Q: A tyrosine near the end of the target chain lies against a proline and an alanine of the binder. The target is a bacterial CdiA-CT RNase A domain-containing protein from Bacillaceae, and its partner is a 63-residue minibinder.

Target: MPSKYRLSCLSSSFTDRATAEKVASKVLSNLNNKKAVAAWISNPQSKSKLVLSYEGAEVIGRGVKRDSTTVESMTNARIVLKKDGTGNYILTGYPN

Starting binder: EINFYGYTFYFEKDGEEVAPIPVTKDGDKIEIADDEDLETAARKLDLDEDEIIEILKKAIEEL

Here is the predicted structure of the unmutated complex.
């Protein structure tokens, strides 16, 4: 029974679908990320999800806390893959 | 197609934001982007993972 915490929420989204798809494509085409994905898939002991980071210089998304009017510009993102049988798929992506 | 949104819930303990958990809503269920975030939150808050999932379900319904 927890009662010694406060909960806050940040909502984040990419600028638009084209931006999200471009970020995901860049993440998945990166050579080091391709190696990480291959190792993750080939290891039956690895977790069901793999988180890939994107770090950029341009704003690709924004976030806002629930009770705030302040919008935070975001240049970074996470793309999350999930195992599906012998393959994988993009579960989600979000700026951060 | 990629699911392009995220909610990140932060727990504040002792005046500090701890254990950020990105969450996606899938119908009546929630999906935790990274299971390690849930495990970390359980440890830092001294809660079961199921308790945290219920807290997040309630919070996301209020959005």
């Amino acid at each position: 029974m927890p009662s010694k915490y406060r909960l806050s929420c940040l909502s984040s989204s990419f600028t638009d679908r084209a931006t999200a798809e471009k970020v995901a494509s860049k993440v998945l085409s990166n050579l080091n990320n391709k190696k990480a994905v291959a190792a993750w898939i080939s290891n039956p002991q690895s977790k069901s999800k793999l988180v890939l980071s994107y770090e950029g210089a341009e704003v690709i998304g924004r976030g806002v806390k629930r009770d705030s009017t302040t919008v935070e510009s975001m240049t970074n993102a996470r793309i999350v893959l999930k195992k599906d049988g012998t393959g994988n798929y993009i579960l989600t992506g979000y700026p951060n | 197609e990629i699911n392009f949104y995220g909610y990140t819930f932060y727990f504040e303990k002792d005046g500090e934001e701890v254990a950020p958990i990105p969450v996606t809503k899938d119908g009546d269920k929630i999906e935790i982007a990274d299971d390690e975030d849930l495990e970390t939150a359980a440890r830092k808050l001294d809660l079961d993972e199921d308790e945290i999932i219920e807290i997040l379900k309630k919070a996301i319904e209020e959005l």

How do they meet?

A: That tyrosine is target Tyr94. The binder's first strand also pairs with the target strand running from Arg6 to Ser12. All structures and binding outcomes here are computed rather than measured. Each variant is built on, and compared with, the current lead.

Q: Verdict on E36D with E62N?

A: Neutral, as predicted, so the starting design stays. Binder Asp36 keeps the loop's salt bridge to target Lys47. Binder Asn62 gives up its hold on target Arg66, suggesting that contact is dispensable.

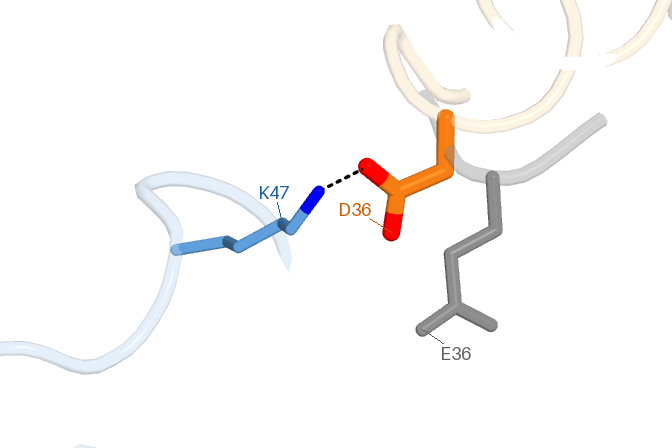
E36D beside target Lys47, with the old side chain gray, the new one orange and target residues blue. Each close-up shows one of several predicted models, with close polar atoms joined by dashes; the description keeps to bonds found in a majority of the models.

Q: Say what G6A does to the interaction.

A: It tightens the predicted interaction and becomes the current lead. Binder Ala6 keeps the strand's backbone hydrogen bond to target Ser12 and now touches target Tyr94, its methyl probably filling a small gap. Next door, binder Tyr5 gains backbone hydrogen bonds to target Thr92 and Gly93.

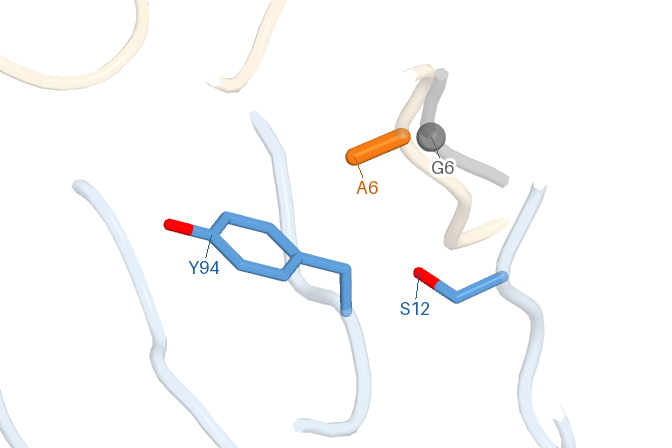
G6A with target Ser12 and Tyr94.

Q: With Y7L and I55M, does the binder become less sticky?

A: No, it is predicted to be about equally sticky, and neither swap is kept. Binder Leu7 still covers target Cys9 and Ser11, and Met55, in the binder's second helix, still meets target Tyr5. Other hydrophobic groups apparently serve here.

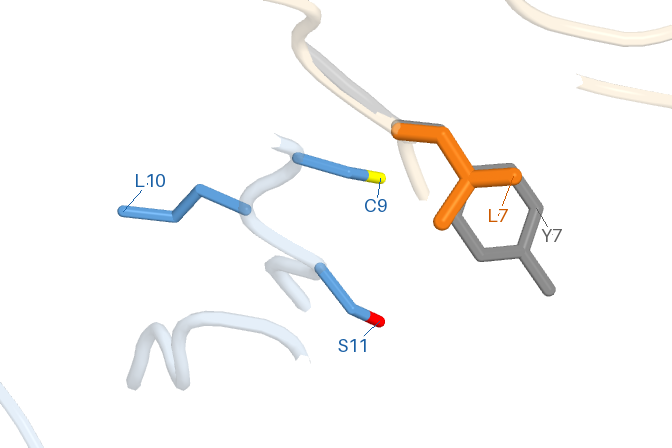
Y7L with target Cys9, Leu10 and Ser11.

Q: Is Y5G likely to harm binding?

A: No, the prediction is neutral, and the lead stands. The binder loop loses its ring against target Ser13, but its bonds to target Thr92 and Gly93 use the backbone, which glycine also supplies.

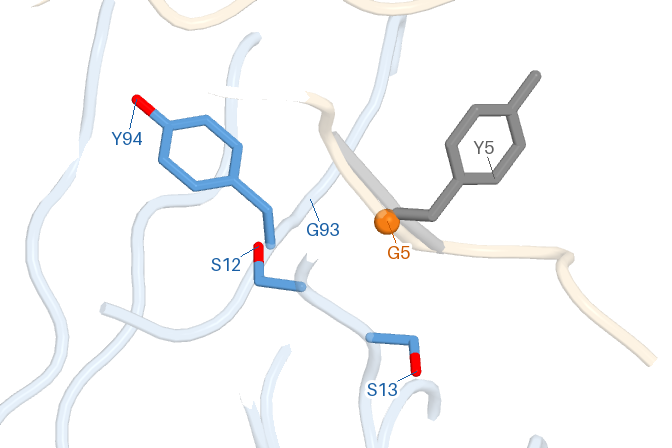
Y5G with target Ser12, Ser13, Gly93 and Tyr94.

Q: Verdict on Y10V?

A: Computed as neutral, so it is not adopted. Binder Val10 stays paired with target Ser8 and adds another hydrogen bond there, perhaps offsetting the lost packing against target Leu10.

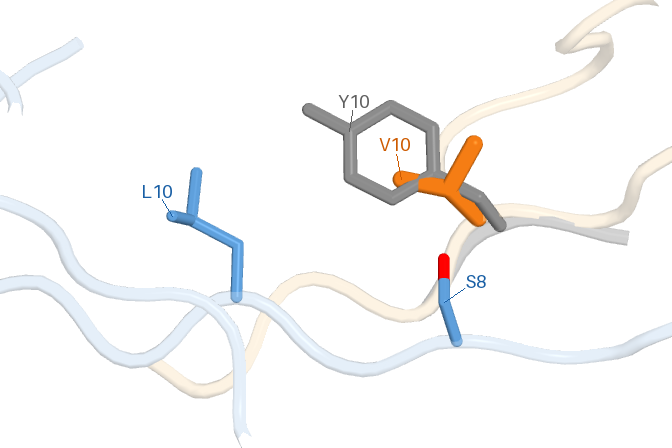
Y10V with target Ser8 and Leu10.

Q: What do Y10N and E12D do to the interaction?

A: They loosen it greatly in the prediction and are dropped. Binder Tyr10 and Glu12 pair with target Ser8 and Arg6 in the lead, but this variant cannot be placed reliably. Asparagine and aspartate are both poor strand formers, so either could unsettle the pairing.

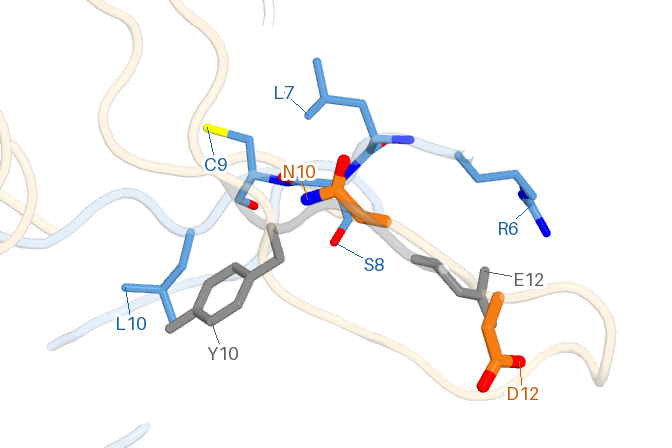
Y10N and E12D laid onto the earlier design's pose, along target Arg6 to Leu10.

Q: Does I32Q make the binder less sticky?

A: Yes, less sticky by prediction, so isoleucine stays in the binder's fourth strand. The backbone bond to target Lys49 survives, while contacts elsewhere with target Thr92 and Lys82 lapse. The hydrophobic side chain may help hold the binder in shape.

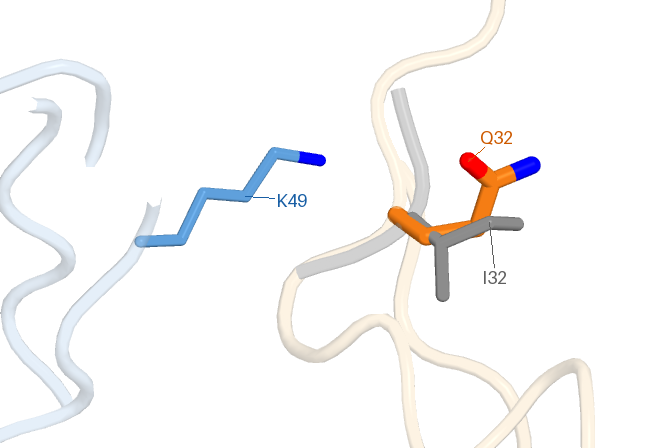
I32Q with target Lys49.

Q: Are F4Y and D37P likely to be harmful?

A: No, a large benefit is predicted, and both enter the current lead. Binder Tyr4 keeps the ring's contacts with target Phe14, Ala20 and Gly93, reaches Ala24 on the target helix, and hydrogen-bonds to its Glu21. Binder residue 37 has no stable contact before or after. The hydroxyl is a plausible cause, but proline might also help by shaping the binder's first helix.

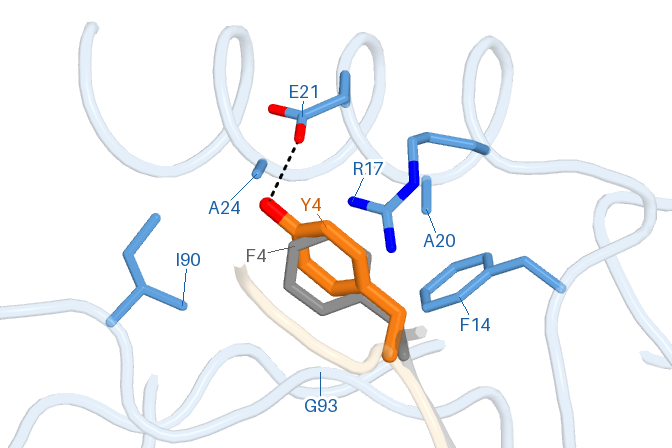
F4Y with target Phe14, Ala20, Glu21, Ala24 and Gly93.

Q: Verdict on F11V with D35V?

A: Detrimental in the prediction, and neither is kept. Binder Phe11 spans target Tyr5 and Leu7, whereas the smaller valine reaches only Leu7. Binder Val35 gains packing against target Lys47. The missing ring may be the cost, though the swaps cannot be separated.

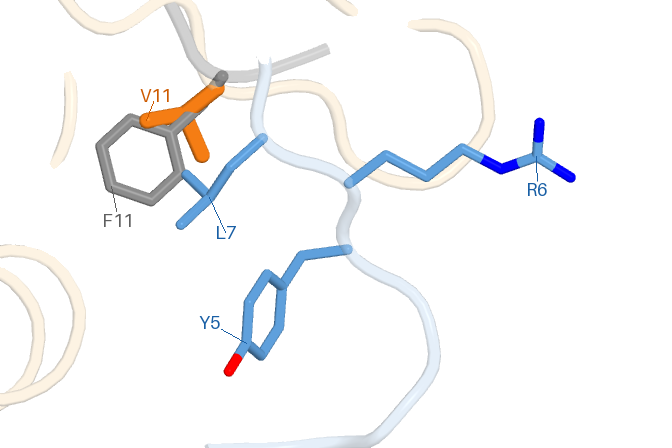
F11V with target Tyr5, Arg6 and Leu7.

Q: Say what K13T does to the interaction.

A: It sharply loosens the modelled interaction, so lysine stays. Binder Lys13 lies against target Ser3 and hydrogen-bonds to it, while threonine bonds to the backbone of target Lys4. Distant contacts with target Arg17, Glu21 and Thr92 also go, so the shorter side chain may shift how the strand sits.

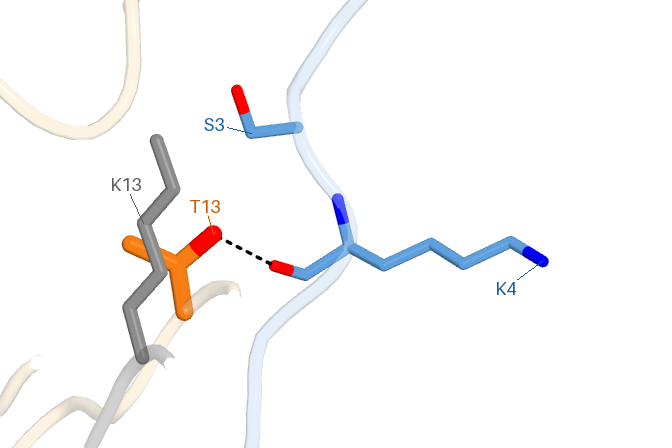
K13T with target Ser3 and Lys4.

Q: Is the binder less sticky with A33V?

A: Yes, it is expected to be, and the swap is discarded. Alanine in this binder loop only grazes the target in the current lead, while valine presses against target Val80 and Tyr94. Those added contacts do not explain the decline.

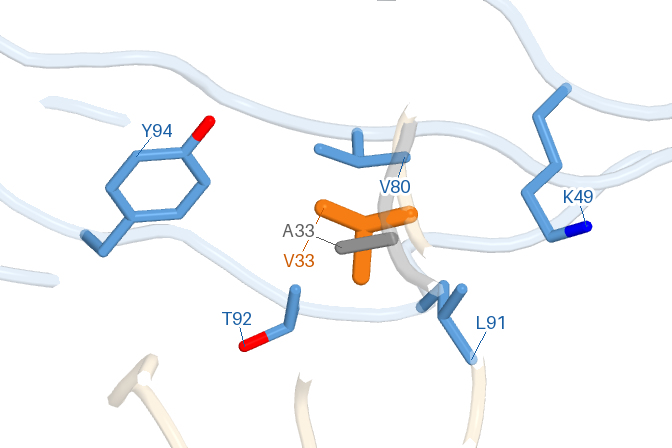
A33V with target Lys49, Val80, Leu91, Thr92 and Tyr94.

Q: Is A6S likely to harm binding?

A: Yes, the predicted harm is large, and alanine stays. Binder Ser6 still meets target Ser12 and Tyr94 and adds a hydrogen bond to the backbone of target Gly93. However, the binder's first two residues lose contacts with target Arg17 and Ile90. A hydroxyl may fit poorly in this snug spot.

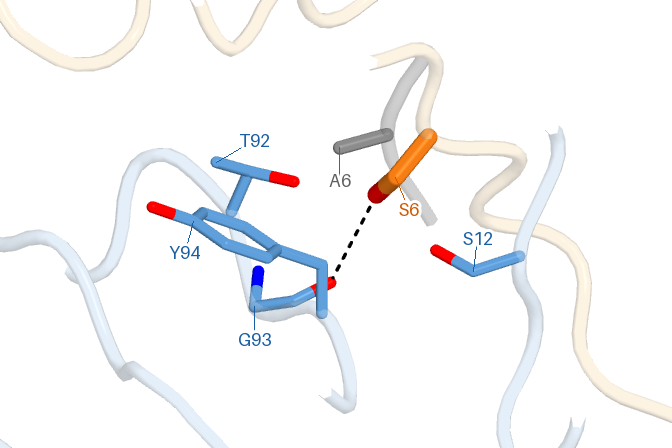
A6S with target Ser12, Thr92, Gly93 and Tyr94.

Q: Verdict on I32M with I55Y?

A: Predicted to be detrimental, leaving the lead unchanged. Binder Met32 retains the backbone bond to target Lys49, but binder residue 55 moves from target Tyr5 to Pro2, and binder Lys13 loses its bond to target Ser3. The bulkier ring or the loss of binder Ile32 could be responsible.

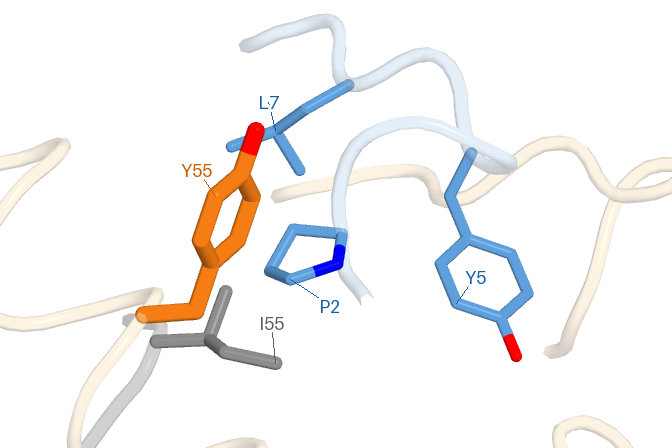
I55Y with target Pro2, Tyr5 and Leu7.

Q: What do D34E and D35E do to the interaction?

A: They loosen the computed interaction and are set aside. Binder Glu34 keeps target Val51 and adds bonds to target Arg78 and Tyr94. Binder Glu35 bonds to target Ser48 and Lys49, which aspartate only brushes. Longer, more flexible side chains may cost more to order and strip of water than these bonds repay.

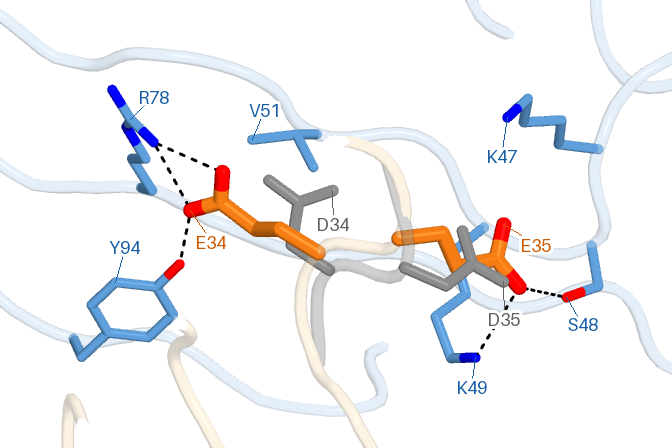
D34E and D35E with target Lys47, Ser48, Lys49, Val51, Arg78 and Tyr94.

Q: Does Y10T leave the binder less sticky?

A: No, it is predicted to be stickier and becomes the current lead. Binder Thr10 keeps the pairing with target Ser8 and adds another backbone hydrogen bond to it. Valine does that too without benefit, so the bond alone is no explanation. Threonine's combination of polarity and strand preference may matter, though the two swaps sit in different leads.

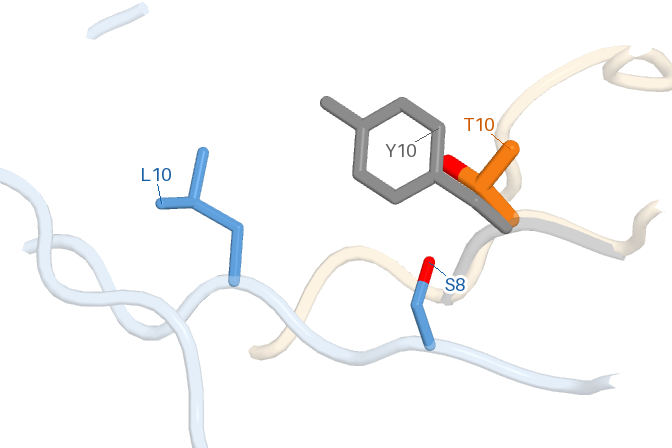
Y10T with target Ser8 and Leu10.

Q: Are N3Y and T10W likely to be harmful?

A: Yes, harm is predicted, and both are dropped. Binder residue 3 trades a backbone bond to target Thr92 for packing against target Arg17. Binder Trp10 spreads over target Ser8, Cys9, Leu10 and Lys65 but loses threonine's extra bond. Either bulky ring might displace the binder's opening loop, where Ile2 loses its contacts.

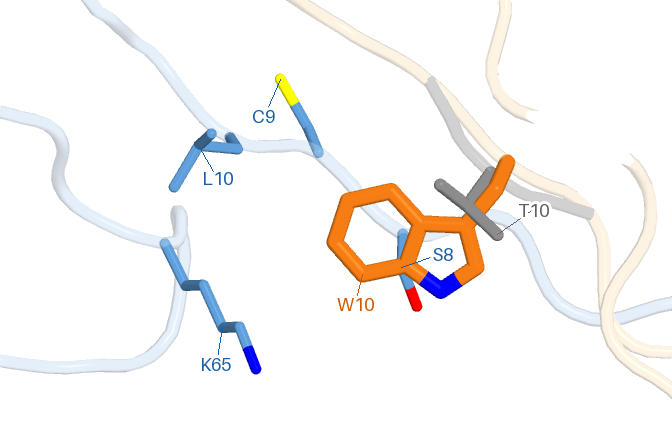
T10W with target Ser8, Cys9, Leu10 and Lys65.

Q: Verdict on A6S, now alongside binder Thr10?

A: Strongly detrimental again in the prediction, so alanine remains. Serine keeps the contacts with target Ser12 and Tyr94, but binder Asn3 loses its bond to target Thr92 and binder Tyr4 leaves target Phe14. This again suggests a disturbed neighboring loop.

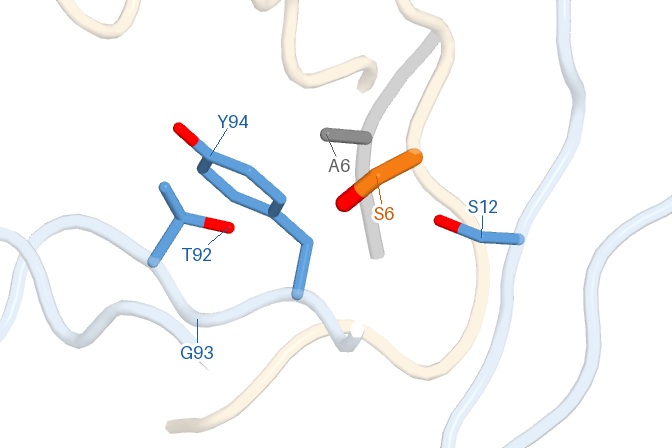
A6S with target Ser12, Thr92, Gly93 and Tyr94.

Q: Say what E1M and Y4F do to the interaction.

A: They greatly loosen the predicted interaction, and neither is kept. Binder Met1 cannot form glutamate's salt bridge to target Arg17. Binder Phe4 rests on target Arg17 and Ala20, without the hydroxyl that bonds to target Glu21, and binder Tyr5 loses its bonds to target Thr92 and Gly93. Both swaps may contribute.

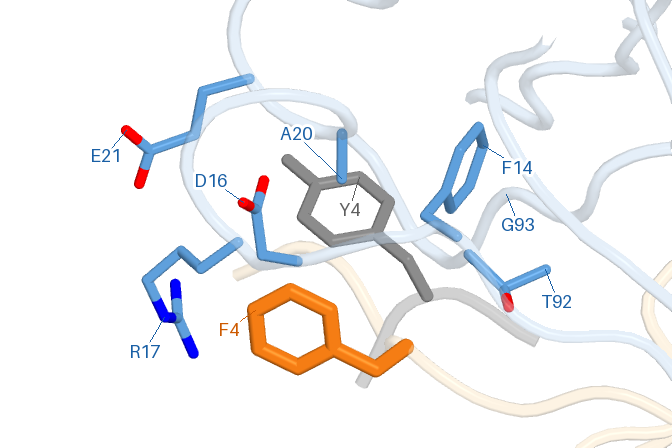
Y4F with target Phe14, Arg17, Ala20, Glu21, Thr92 and Gly93.

Q: Which design comes out best overall?

A: The one carrying F4Y, G6A, Y10T and D37P. It is predicted to bind far better than the start, with a confidently modelled interface.

Final binder: EINYYAYTFTFEKDGEEVAPIPVTKDGDKIEIADDEPLETAARKLDLDEDEIIEILKKAIEEL

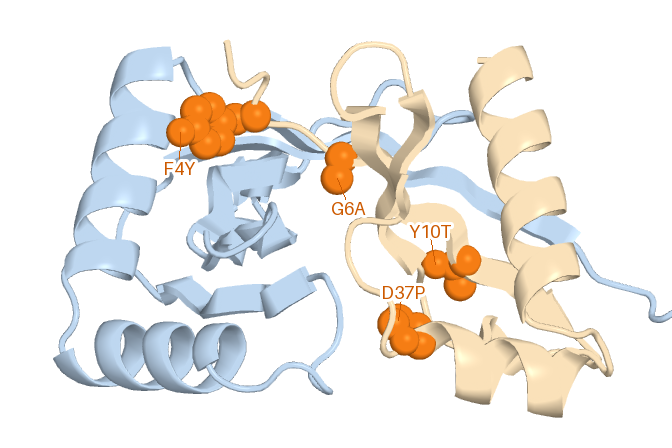
The final complex, with the target pale blue, the binder pale orange and side chains that differ from the start as orange spheres.

Q: What does this target want from a binder?

A: The predictions favor a strand paired along target Arg6 to Ser12. On that binder strand, they prefer a small, nonpolar Ala6 against target Tyr94, Thr10 opposite target Ser8, and a long Lys13 reaching target Ser3. They also favor keeping binder Ile32 and a small Ala33.

With less certainty, because the evidence comes from paired swaps, they favor binder Tyr4 bonded to target Glu21, an acidic first residue beside target Arg17, and binder Phe11 across target Tyr5 and Leu7. Binder positions 5, 7, 36 and 62 look more tolerant.

They disfavor serine at binder position 6, asparagine at 10 combined with aspartate at 12, and lengthening both acids at 34 and 35. Extra contacts often fail to improve predicted binding, especially when the binder's opening loop gives up its own.